Nanobody swaps against a Chloroflexota 6-phosphogluconolactonase

The site on this 6-phosphogluconolactonase from Chloroflexota is an exposed stretch of helix and the loop that follows it. Charged and polar side chains sit here beside a few aliphatic ones, so a binder has to cover nonpolar surface while leaving polar groups with either a partner or access to water. The binder is a 124-residue nanobody (VHH). All structures and binding outcomes here are computational estimates, and none has been measured.

Target sequence: MQNRHISVYSSLDTLSQAAARYVIQVAQEAIVSHGRFTFALSGGNTPKALFKLLAAEPYTSQIDWNLVDIFWSDERCVPPESEDSSYRLAMDTMLSKVPIPASQIHRMHAEEKDRDAASQAYTEEMRRVFGTSGTPAFDLILLGMGPEAHTASLFPHQPSLQERERLVMPVSVPKPPPARLTLTPPVLQAPRHVLFLVTGQDKAEAVKEVIEGARNPDEYPAQLVQPTQGDVTWLFDTAAASQLTHKA

Starting nanobody: QVQLQESGGGLVQTGGSLRLSCKASGRTSSIKIMAWSRQAPGKQREFVASINVRSGEKYYSGSVKGRFTVSRDNAKETVYLQMNDLKPEDSAVYYCAALVKELIGGEPVSNVYWGRGTQVTVSS

Structure prediction before any mutation:
Amino acid sequence: MQNRHISVYSSLDTLSQAAARYVIQVAQEAIVSHGRFTFALSGGNTPKALFKLLAAEPYTSQIDWNLVDIFWSDERCVPPESEDSSYRLAMDTMLSKVPIPASQIHRMHAEEKDRDAASQAYTEEMRRVFGTSGTPAFDLILLGMGPEAHTASLFPHQPSLQERERLVMPVSVPKPPPARLTLTPPVLQAPRHVLFLVTGQDKAEAVKEVIEGARNPDEYPAQLVQPTQGDVTWLFDTAAASQLTHKA
Amino acid sequence: QVQLQESGGGLVQTGGSLRLSCKASGRTSSIKIMAWSRQAPGKQREFVASINVRSGEKYYSGSVKGRFTVSRDNAKETVYLQMNDLKPEDSAVYYCAALVKELIGGEPVSNVYWGRGTQVTVSS
Repeated sequence: MQNRHISVYSSLDTLSQAAARYVIQVAQEAIVSHGRFTFALSGGNTPKALFKLLAAEPYTSQIDWNLVDIFWSDERCVPPESEDSSYRLAMDTMLSKVPIPASQIHRMHAEEKDRDAASQAYTEEMRRVFGTSGTPAFDLILLGMGPEAHTASLFPHQPSLQERERLVMPVSVPKPPPARLTLTPPVLQAPRHVLFLVTGQDKAEAVKEVIEGARNPDEYPAQLVQPTQGDVTWLFDTAAASQLTHKA
Repeated sequence: QVQLQESGGGLVQTGGSLRLSCKASGRTSSIKIMAWSRQAPGKQREFVASINVRSGEKYYSGSVKGRFTVSRDNAKETVYLQMNDLKPEDSAVYYCAALVKELIGGEPVSNVYWGRGTQVTVSS
């Protein structure tokens, strides 16, 4: 399996510059290959610097935003104007500042009371945009990873790790806010490209186990992200990579 | 380092056919995908069709599917777009593109090269 790439950077800034160039490369490839770029975003503080870079020169003019469809890998079950919303983060830092049509920003309606219905609605939206009755193959999924090796809202020892049918599902996770909607393992295993951004010393043990440890996705959910027809790129700062022995 | 030269555009009546050609030169061995896009005045460039150089896998936009066919002649480094049942809304400048993947400093880098375009005009 030679579809994993690891790079280590001295700072969040240099990591985010490399991430921006990678996003542009994947966007250009997707647009030339099949006319659109489907991009699922993550929340959290780490991608904020990337989003700001993508919304500014020299990067913003290198993406034809009229050909971009934005989705999310997960969302907190809060109003979209909440400080906890991954949608709000992306809007504030990037999407309100680039010429992407509003109809191409596909928000999870995670604030809705009936979370099963909201999950099904997101599934139907993905299938409509991708033009498929099967599992959508995103061009790029952006992910982070927690100190417990969770990714999206797939946490250790949760039943969601065994989901094989649904594409989107509600979950209850052991972090506030606990109610989330998340893309599921089938979707996370289908993309053409995955980009992980992981920074900080508190991630070093999880990074060691996910990258170099024995396969145990019940304990290390990020190990589930192994696309069958795609690749995975990990960008670490030196702190997050500090326990790795084989970085190349 | 890839140059693309389109040809075959022109004036045709509704319902007619044209075949566009795009010849690639330069470092053509690194080309992964050859594609066609088009742009009408005052509109955004839109994807038309593509072909994977190695696998032969093809993609078409919904607006041209069933009417246009992309193909490639490996010996001549040329990609073709056969356009049948042309409609006035197909009028545009048609651009050839090549996606090139290389390793620079051990890192994969993608570059897209564009041709100058060829005009297709479909009269009613």

Numbering runs sequentially along each chain and follows no antibody scheme. Every swap is in the nanobody, and each mutant is built from and compared with the template, the best design up to that point.

1. The first mutant changes alanine 35 to isoleucine in CDR1 and valine 112 to glutamine in CDR3. Both original residues rest against the target's Val32. Given these swaps, the model expects greatly diminished binding. It finds no reliable docked arrangement, so there are no new contacts to read. Extra bulk at 35 may crowd the target's valine, and a polar amide at 112 may cover it poorly, but the two effects cannot be separated. The starting design remains the template.

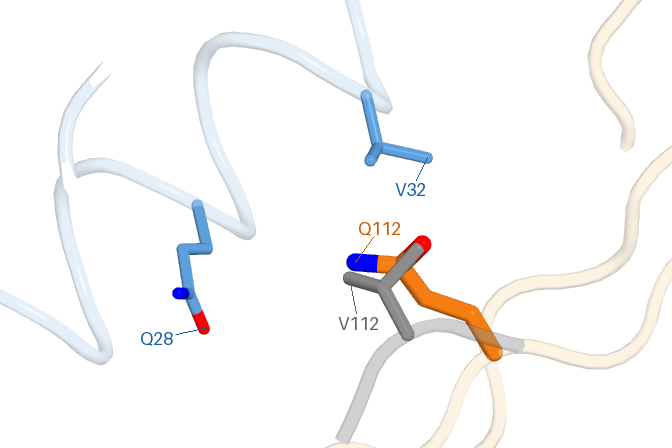
Valine 112 to glutamine near target Gln28 and Val32, with the old side chain in gray, the new one in orange and target residues in blue. Only one of the repeated predictions is pictured each time, with dashes for its possible hydrogen bonds; some don't hold up in repeat predictions, and the text doesn't count them.

2. Proline 108 to threonine alters a CDR3 residue that only grazes target Gln25. All told, this mutant is predicted to bind about as well as the template, which stays in place. Threonine makes the same glancing contact, suggesting that the proline ring contributes little to the interface.

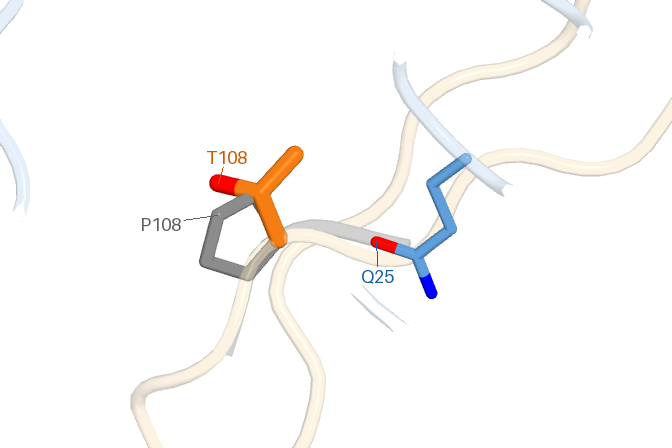
Proline 108 to threonine, shown with target Gln25.

3. Asparagine 52 to lysine changes a CDR2 residue with no consistent contact to the target. With this swap, the binder is expected to bind more tightly, and the mutant becomes the template. Lys52 just brushes target Glu29 and Ser33. Meanwhile, the binder's Ile33 moves from target Ser33 to Val32, and its Leu99 picks up target Gln28 and Val32. The gain may come from this better nonpolar packing and from a positive charge near the glutamate, although no salt bridge appears.

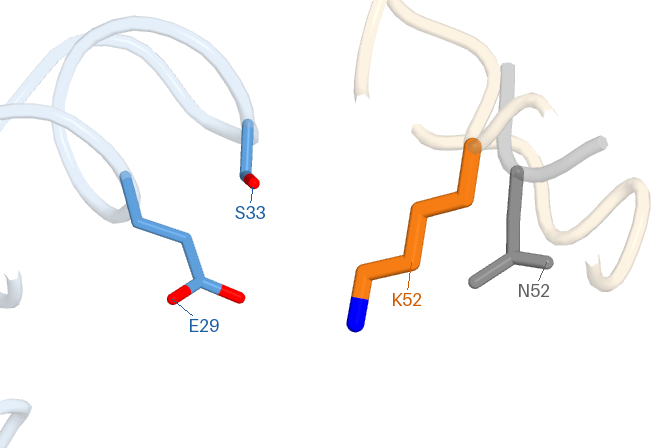
Asparagine 52 to lysine, shown with target Glu29 and Ser33.

4. Tyrosine 59 to asparagine in CDR2 is paired with valine 112 to glutamate. The tyrosine lies against target His34, and the valine against target Gln28 and Val32. Once both swaps are in the sequence, predicted affinity is much lower, and neither is kept. Asn59 loses the histidine and only skims target Ser33, while Glu112 keeps the valine's partners. The binder's Ile33 and Ser110 gain packing, but its Glu107 loses a salt bridge to target Arg21. Removing an aromatic ring and placing a carboxylate against a valine are both plausible costs.

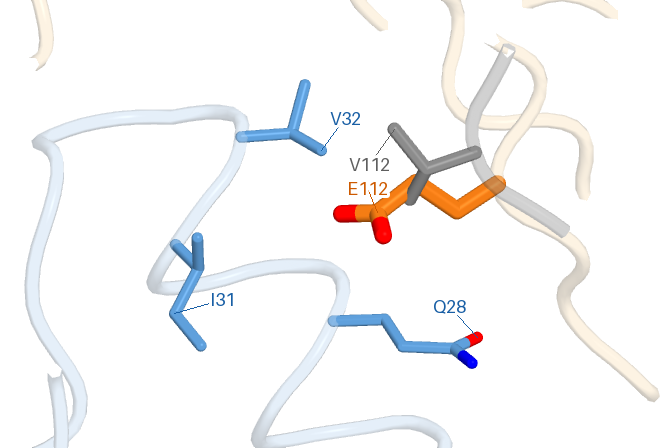
Valine 112 to glutamate, shown with target Gln28, Ile31 and Val32.

5. This mutant combines glutamate 107 to isoleucine with proline 108 to threonine, both in CDR3. The glutamate packs and forms a salt bridge with target Arg21, while the proline has no lasting contact in this template. In silico, affinity is on par with the template, so the swaps are set aside. Ile107 still lies against the arginine, and Thr108 grazes target Gln25. The salt bridge seems dispensable, perhaps because an exposed ion pair gains little over contact with water.

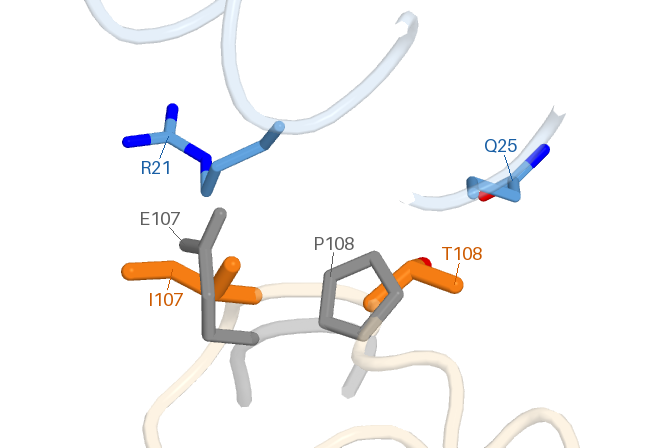
Glutamate 107 to isoleucine and proline 108 to threonine, shown with target Arg21 and Gln25.

6. Alanine 35 to leucine comes with leucine 99 to phenylalanine in CDR3. The alanine touches target Val32, and the leucine spans target Gln28, Glu29 and Val32. Predicted binding under these swaps is severely impaired, and the template stands. Both new residues keep the same partners, so the contacts do not explain the drop. Two larger side chains meeting at one valine may be too crowded, and this is the second poor mutant with an enlarged residue 35.

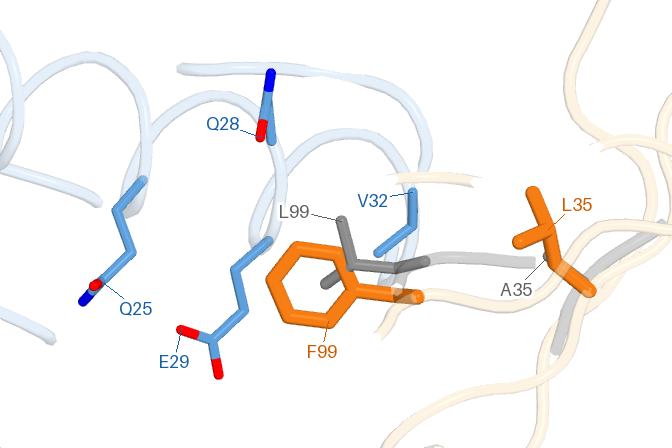
Leucine 99 to phenylalanine and alanine 35 to leucine, shown with target Gln25, Gln28, Glu29 and Val32.

7. Serine 50 to histidine in CDR2 accompanies glutamate 107 to valine. The serine sits against target Ser33 and hydrogen-bonds to its backbone, while the glutamate pairs with target Arg21. Given this pair, the model expects far weaker binding, and the mutant is dropped. His50 retains the hydrogen bond, but Val107 loses touch with the target. The binder's Ile33 and Leu99 both come off target Val32, and Leu99 also leaves target Gln28. Since mutant 5 tolerates losing the salt bridge, the likelier cause is the histidine ring wedging the surfaces apart.

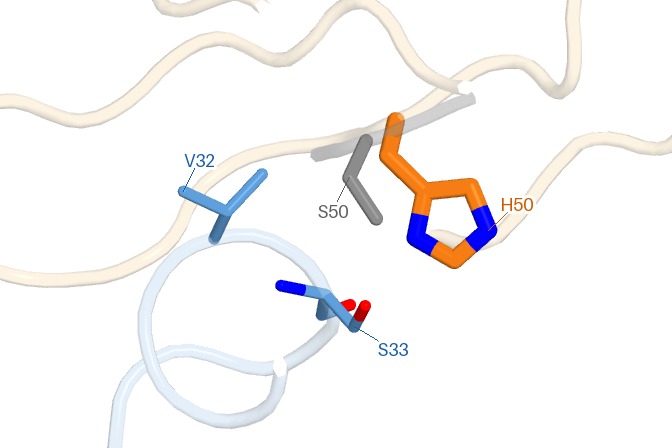
Serine 50 to histidine, shown with target Val32 and Ser33.

8. Tyrosine 59 to leucine and leucine 99 to arginine replace the residue on target His34 and the one across target Gln28, Glu29 and Val32. All told, the mutant is predicted to bind much more weakly, and it is not adopted. No trustworthy complex emerges. Arginine could in principle pair with the target's glutamate, but it would also bring a charge up against the valine. Loss of the tyrosine ring may matter as well.

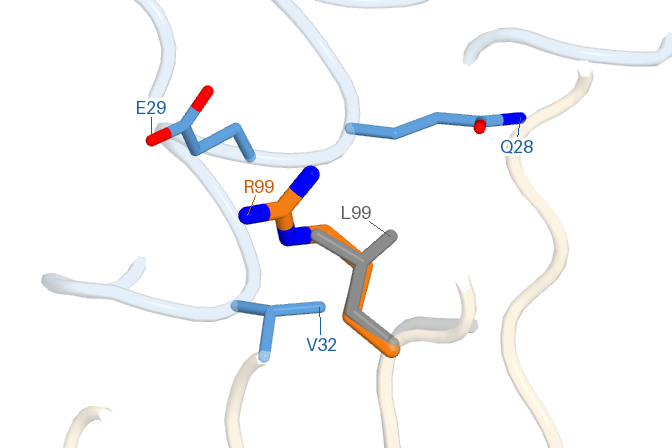
Leucine 99 to arginine, with the mutant overlaid on the earlier design's pose beside target Gln28, Glu29 and Val32.

9. Leucine 99 to valine is combined with glutamate 107 to isoleucine. The leucine contacts target Gln28, Glu29 and Val32, and the glutamate contacts target Arg21. With these swaps, the binder is expected to bind more tightly, making this the new template. The nanobody shifts on the target. Val99 keeps Glu29 and Val32, and Ile107 now meets target Ser7 and Tyr22. The binder's framework Phe47 reaches target Val32 as its Ile33 lets go, Pro108 meets target His5, and the Ser110 backbone hydrogen-bonds to target Gln25. A shorter residue at 99 and a nonpolar one at 107 may together allow a closer fit.

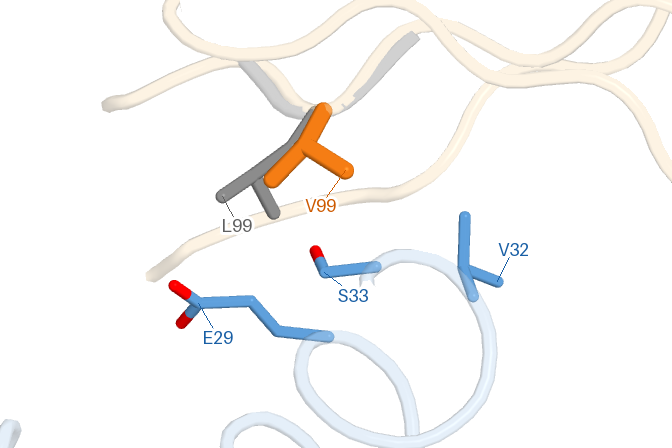
Leucine 99 to valine, with the old binder overlaid on the new pose beside target Glu29, Val32 and Ser33.

10. Two CDR3 swaps follow, valine 99 to phenylalanine and lysine 101 to glutamine. The valine touches target Glu29 and Val32. The lysine, which pairs with target Glu29 in the starting design, has no stable partner in this template. Once these are in the sequence, computed affinity is higher, and both are carried forward. The nanobody shifts again, with Phe99 covering target Gln28, Glu29 and Val32, and Gln101 packing and hydrogen-bonding with target Gln25. The binder's Ile33 returns to target Val32, and Ser110 packs against target Gln25 and hydrogen-bonds to Gln28. Phe47 gives up target Val32, and Ile107 leaves target Ser7 and Tyr22. Broader packing and new polar partners probably outweigh these losses, though neither swap can take sole credit.

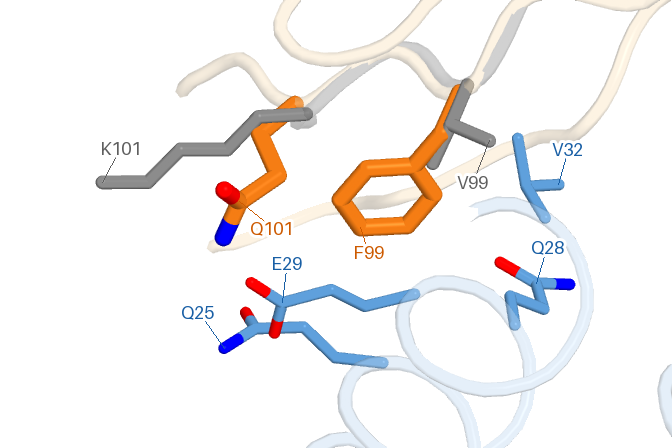
Valine 99 to phenylalanine and lysine 101 to glutamine, with the old binder overlaid on the new pose beside target Gln25, Gln28, Glu29 and Val32.

11. Phenylalanine 99 to lysine is made together with proline 108 to glutamate. The ring covers target Gln28, Glu29 and Val32, while the proline lightly touches target Arg21 and Gln25. In silico, affinity falls far below that of the template, which is retained. The model cannot place this nanobody with confidence. As in mutant 8, a positive charge at 99 may suit the target's valine poorly despite the nearby glutamate, but the second swap could also contribute.

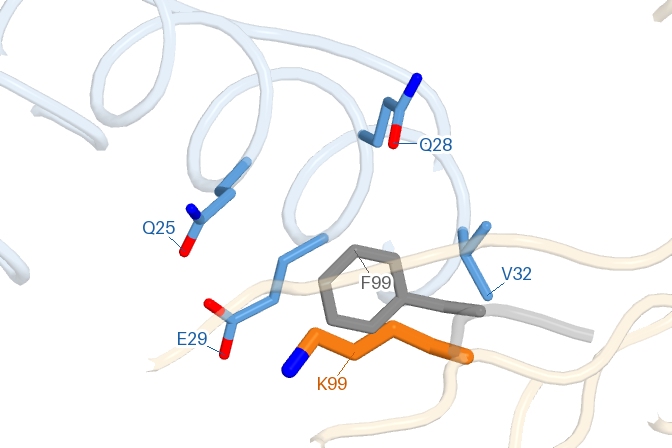
Phenylalanine 99 to lysine, shown with target Gln25, Gln28, Glu29 and Val32.

12. Serine 50 to phenylalanine replaces the small residue that touches target Ser33 and hydrogen-bonds to its backbone. Binding under this swap is predicted to be strongly impaired, so the serine stays. Phe50 still contacts Ser33 but cannot form the bond. The binder's Ile33 loses target Ser33, and its Tyr59 loses target His34. Because the histidine mutant keeps the hydrogen bond and also fares badly, bulk is the explanation that fits both.

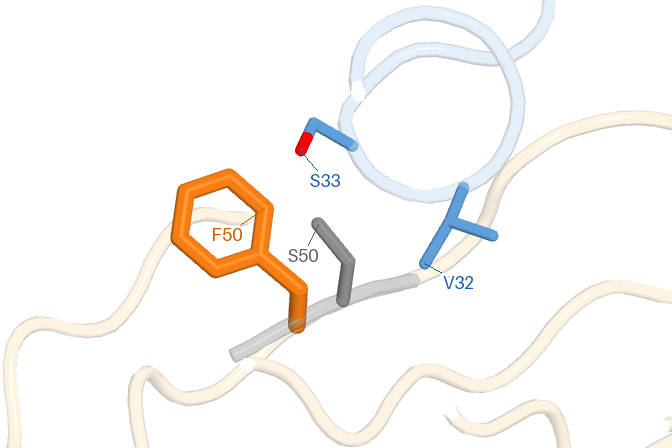
Serine 50 to phenylalanine, shown with target Val32 and Ser33.

13. Phenylalanine 99 to leucine restores the original residue at the position facing target Gln28, Glu29 and Val32. Given this swap, the model expects essentially unaltered binding, and the template keeps its phenylalanine. Leucine reaches the same partners, while the binder's Gln101 redirects its hydrogen bond to the backbone of target Gln25. Position 99 therefore seems to need nonpolar surface, with no requirement for a ring. This also makes Leu35 the stronger suspect in mutant 6.

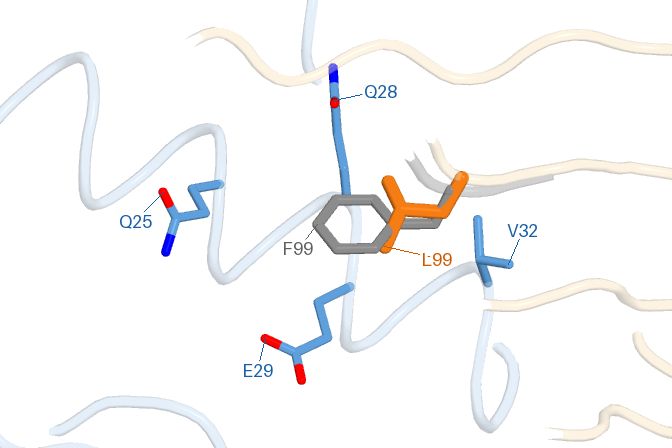
Phenylalanine 99 to leucine, shown with target Gln25, Gln28, Glu29 and Val32.

14. Lysine 32 to arginine in CDR1 is paired with proline 108 to threonine. The lysine has no persistent target contact, and the proline skims target Arg21 and Gln25. All told, predicted binding is about the same, and the template is unchanged. Arg32 finds no steady partner and Thr108 only brushes target Gln25, consistent with both positions lying at the margin of the interface.

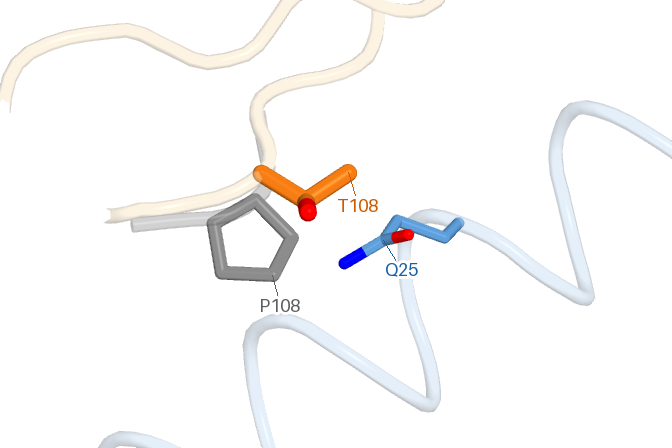
Proline 108 to threonine, shown with target Gln25.

The best design overall is mutant 10, which has a confidently modelled interface and is predicted to bind far better than the starting nanobody. Its net changes are asparagine 52 to lysine, leucine 99 to phenylalanine, lysine 101 to glutamine and glutamate 107 to isoleucine.

Final nanobody: QVQLQESGGGLVQTGGSLRLSCKASGRTSSIKIMAWSRQAPGKQREFVASIKVRSGEKYYSGSVKGRFTVSRDNAKETVYLQMNDLKPEDSAVYYCAAFVQELIGGIPVSNVYWGRGTQVTVSS

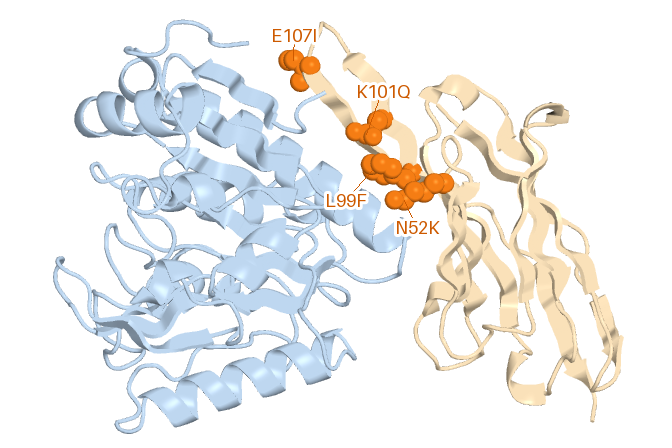
The whole final complex, with the target in pale blue, the binder in pale orange and side chains that differ from the start as orange spheres.

The predictions favor a binder that surrounds target Val32 with nonpolar side chains: Ile33, a small Ala35, Val112, and phenylalanine or leucine at 99, where valine also works in a shifted pose. Toward the target's loop, they favor a small Ser50 bonded to the backbone of target Ser33, Tyr59 against target His34, and Phe47 across target Ser33, His34 and Gly35. Lysine is preferred to asparagine at 52. Along the helix, the best design meets target Gln25 and Gln28 with neutral hydrogen bonds from Gln101, Ser110 and the backbone of Asn111. Its Ile107 lies against target Arg21 without needing a salt bridge, and binder positions 32 and 108 tolerate modest changes.

The clearest thing to avoid is a bulky residue at 50. The predictions also disfavor enlarging residue 35, putting a positive charge at 99, making 112 polar or charged, and removing the ring at 59, although each of those warnings rests on mutants that carry a second swap.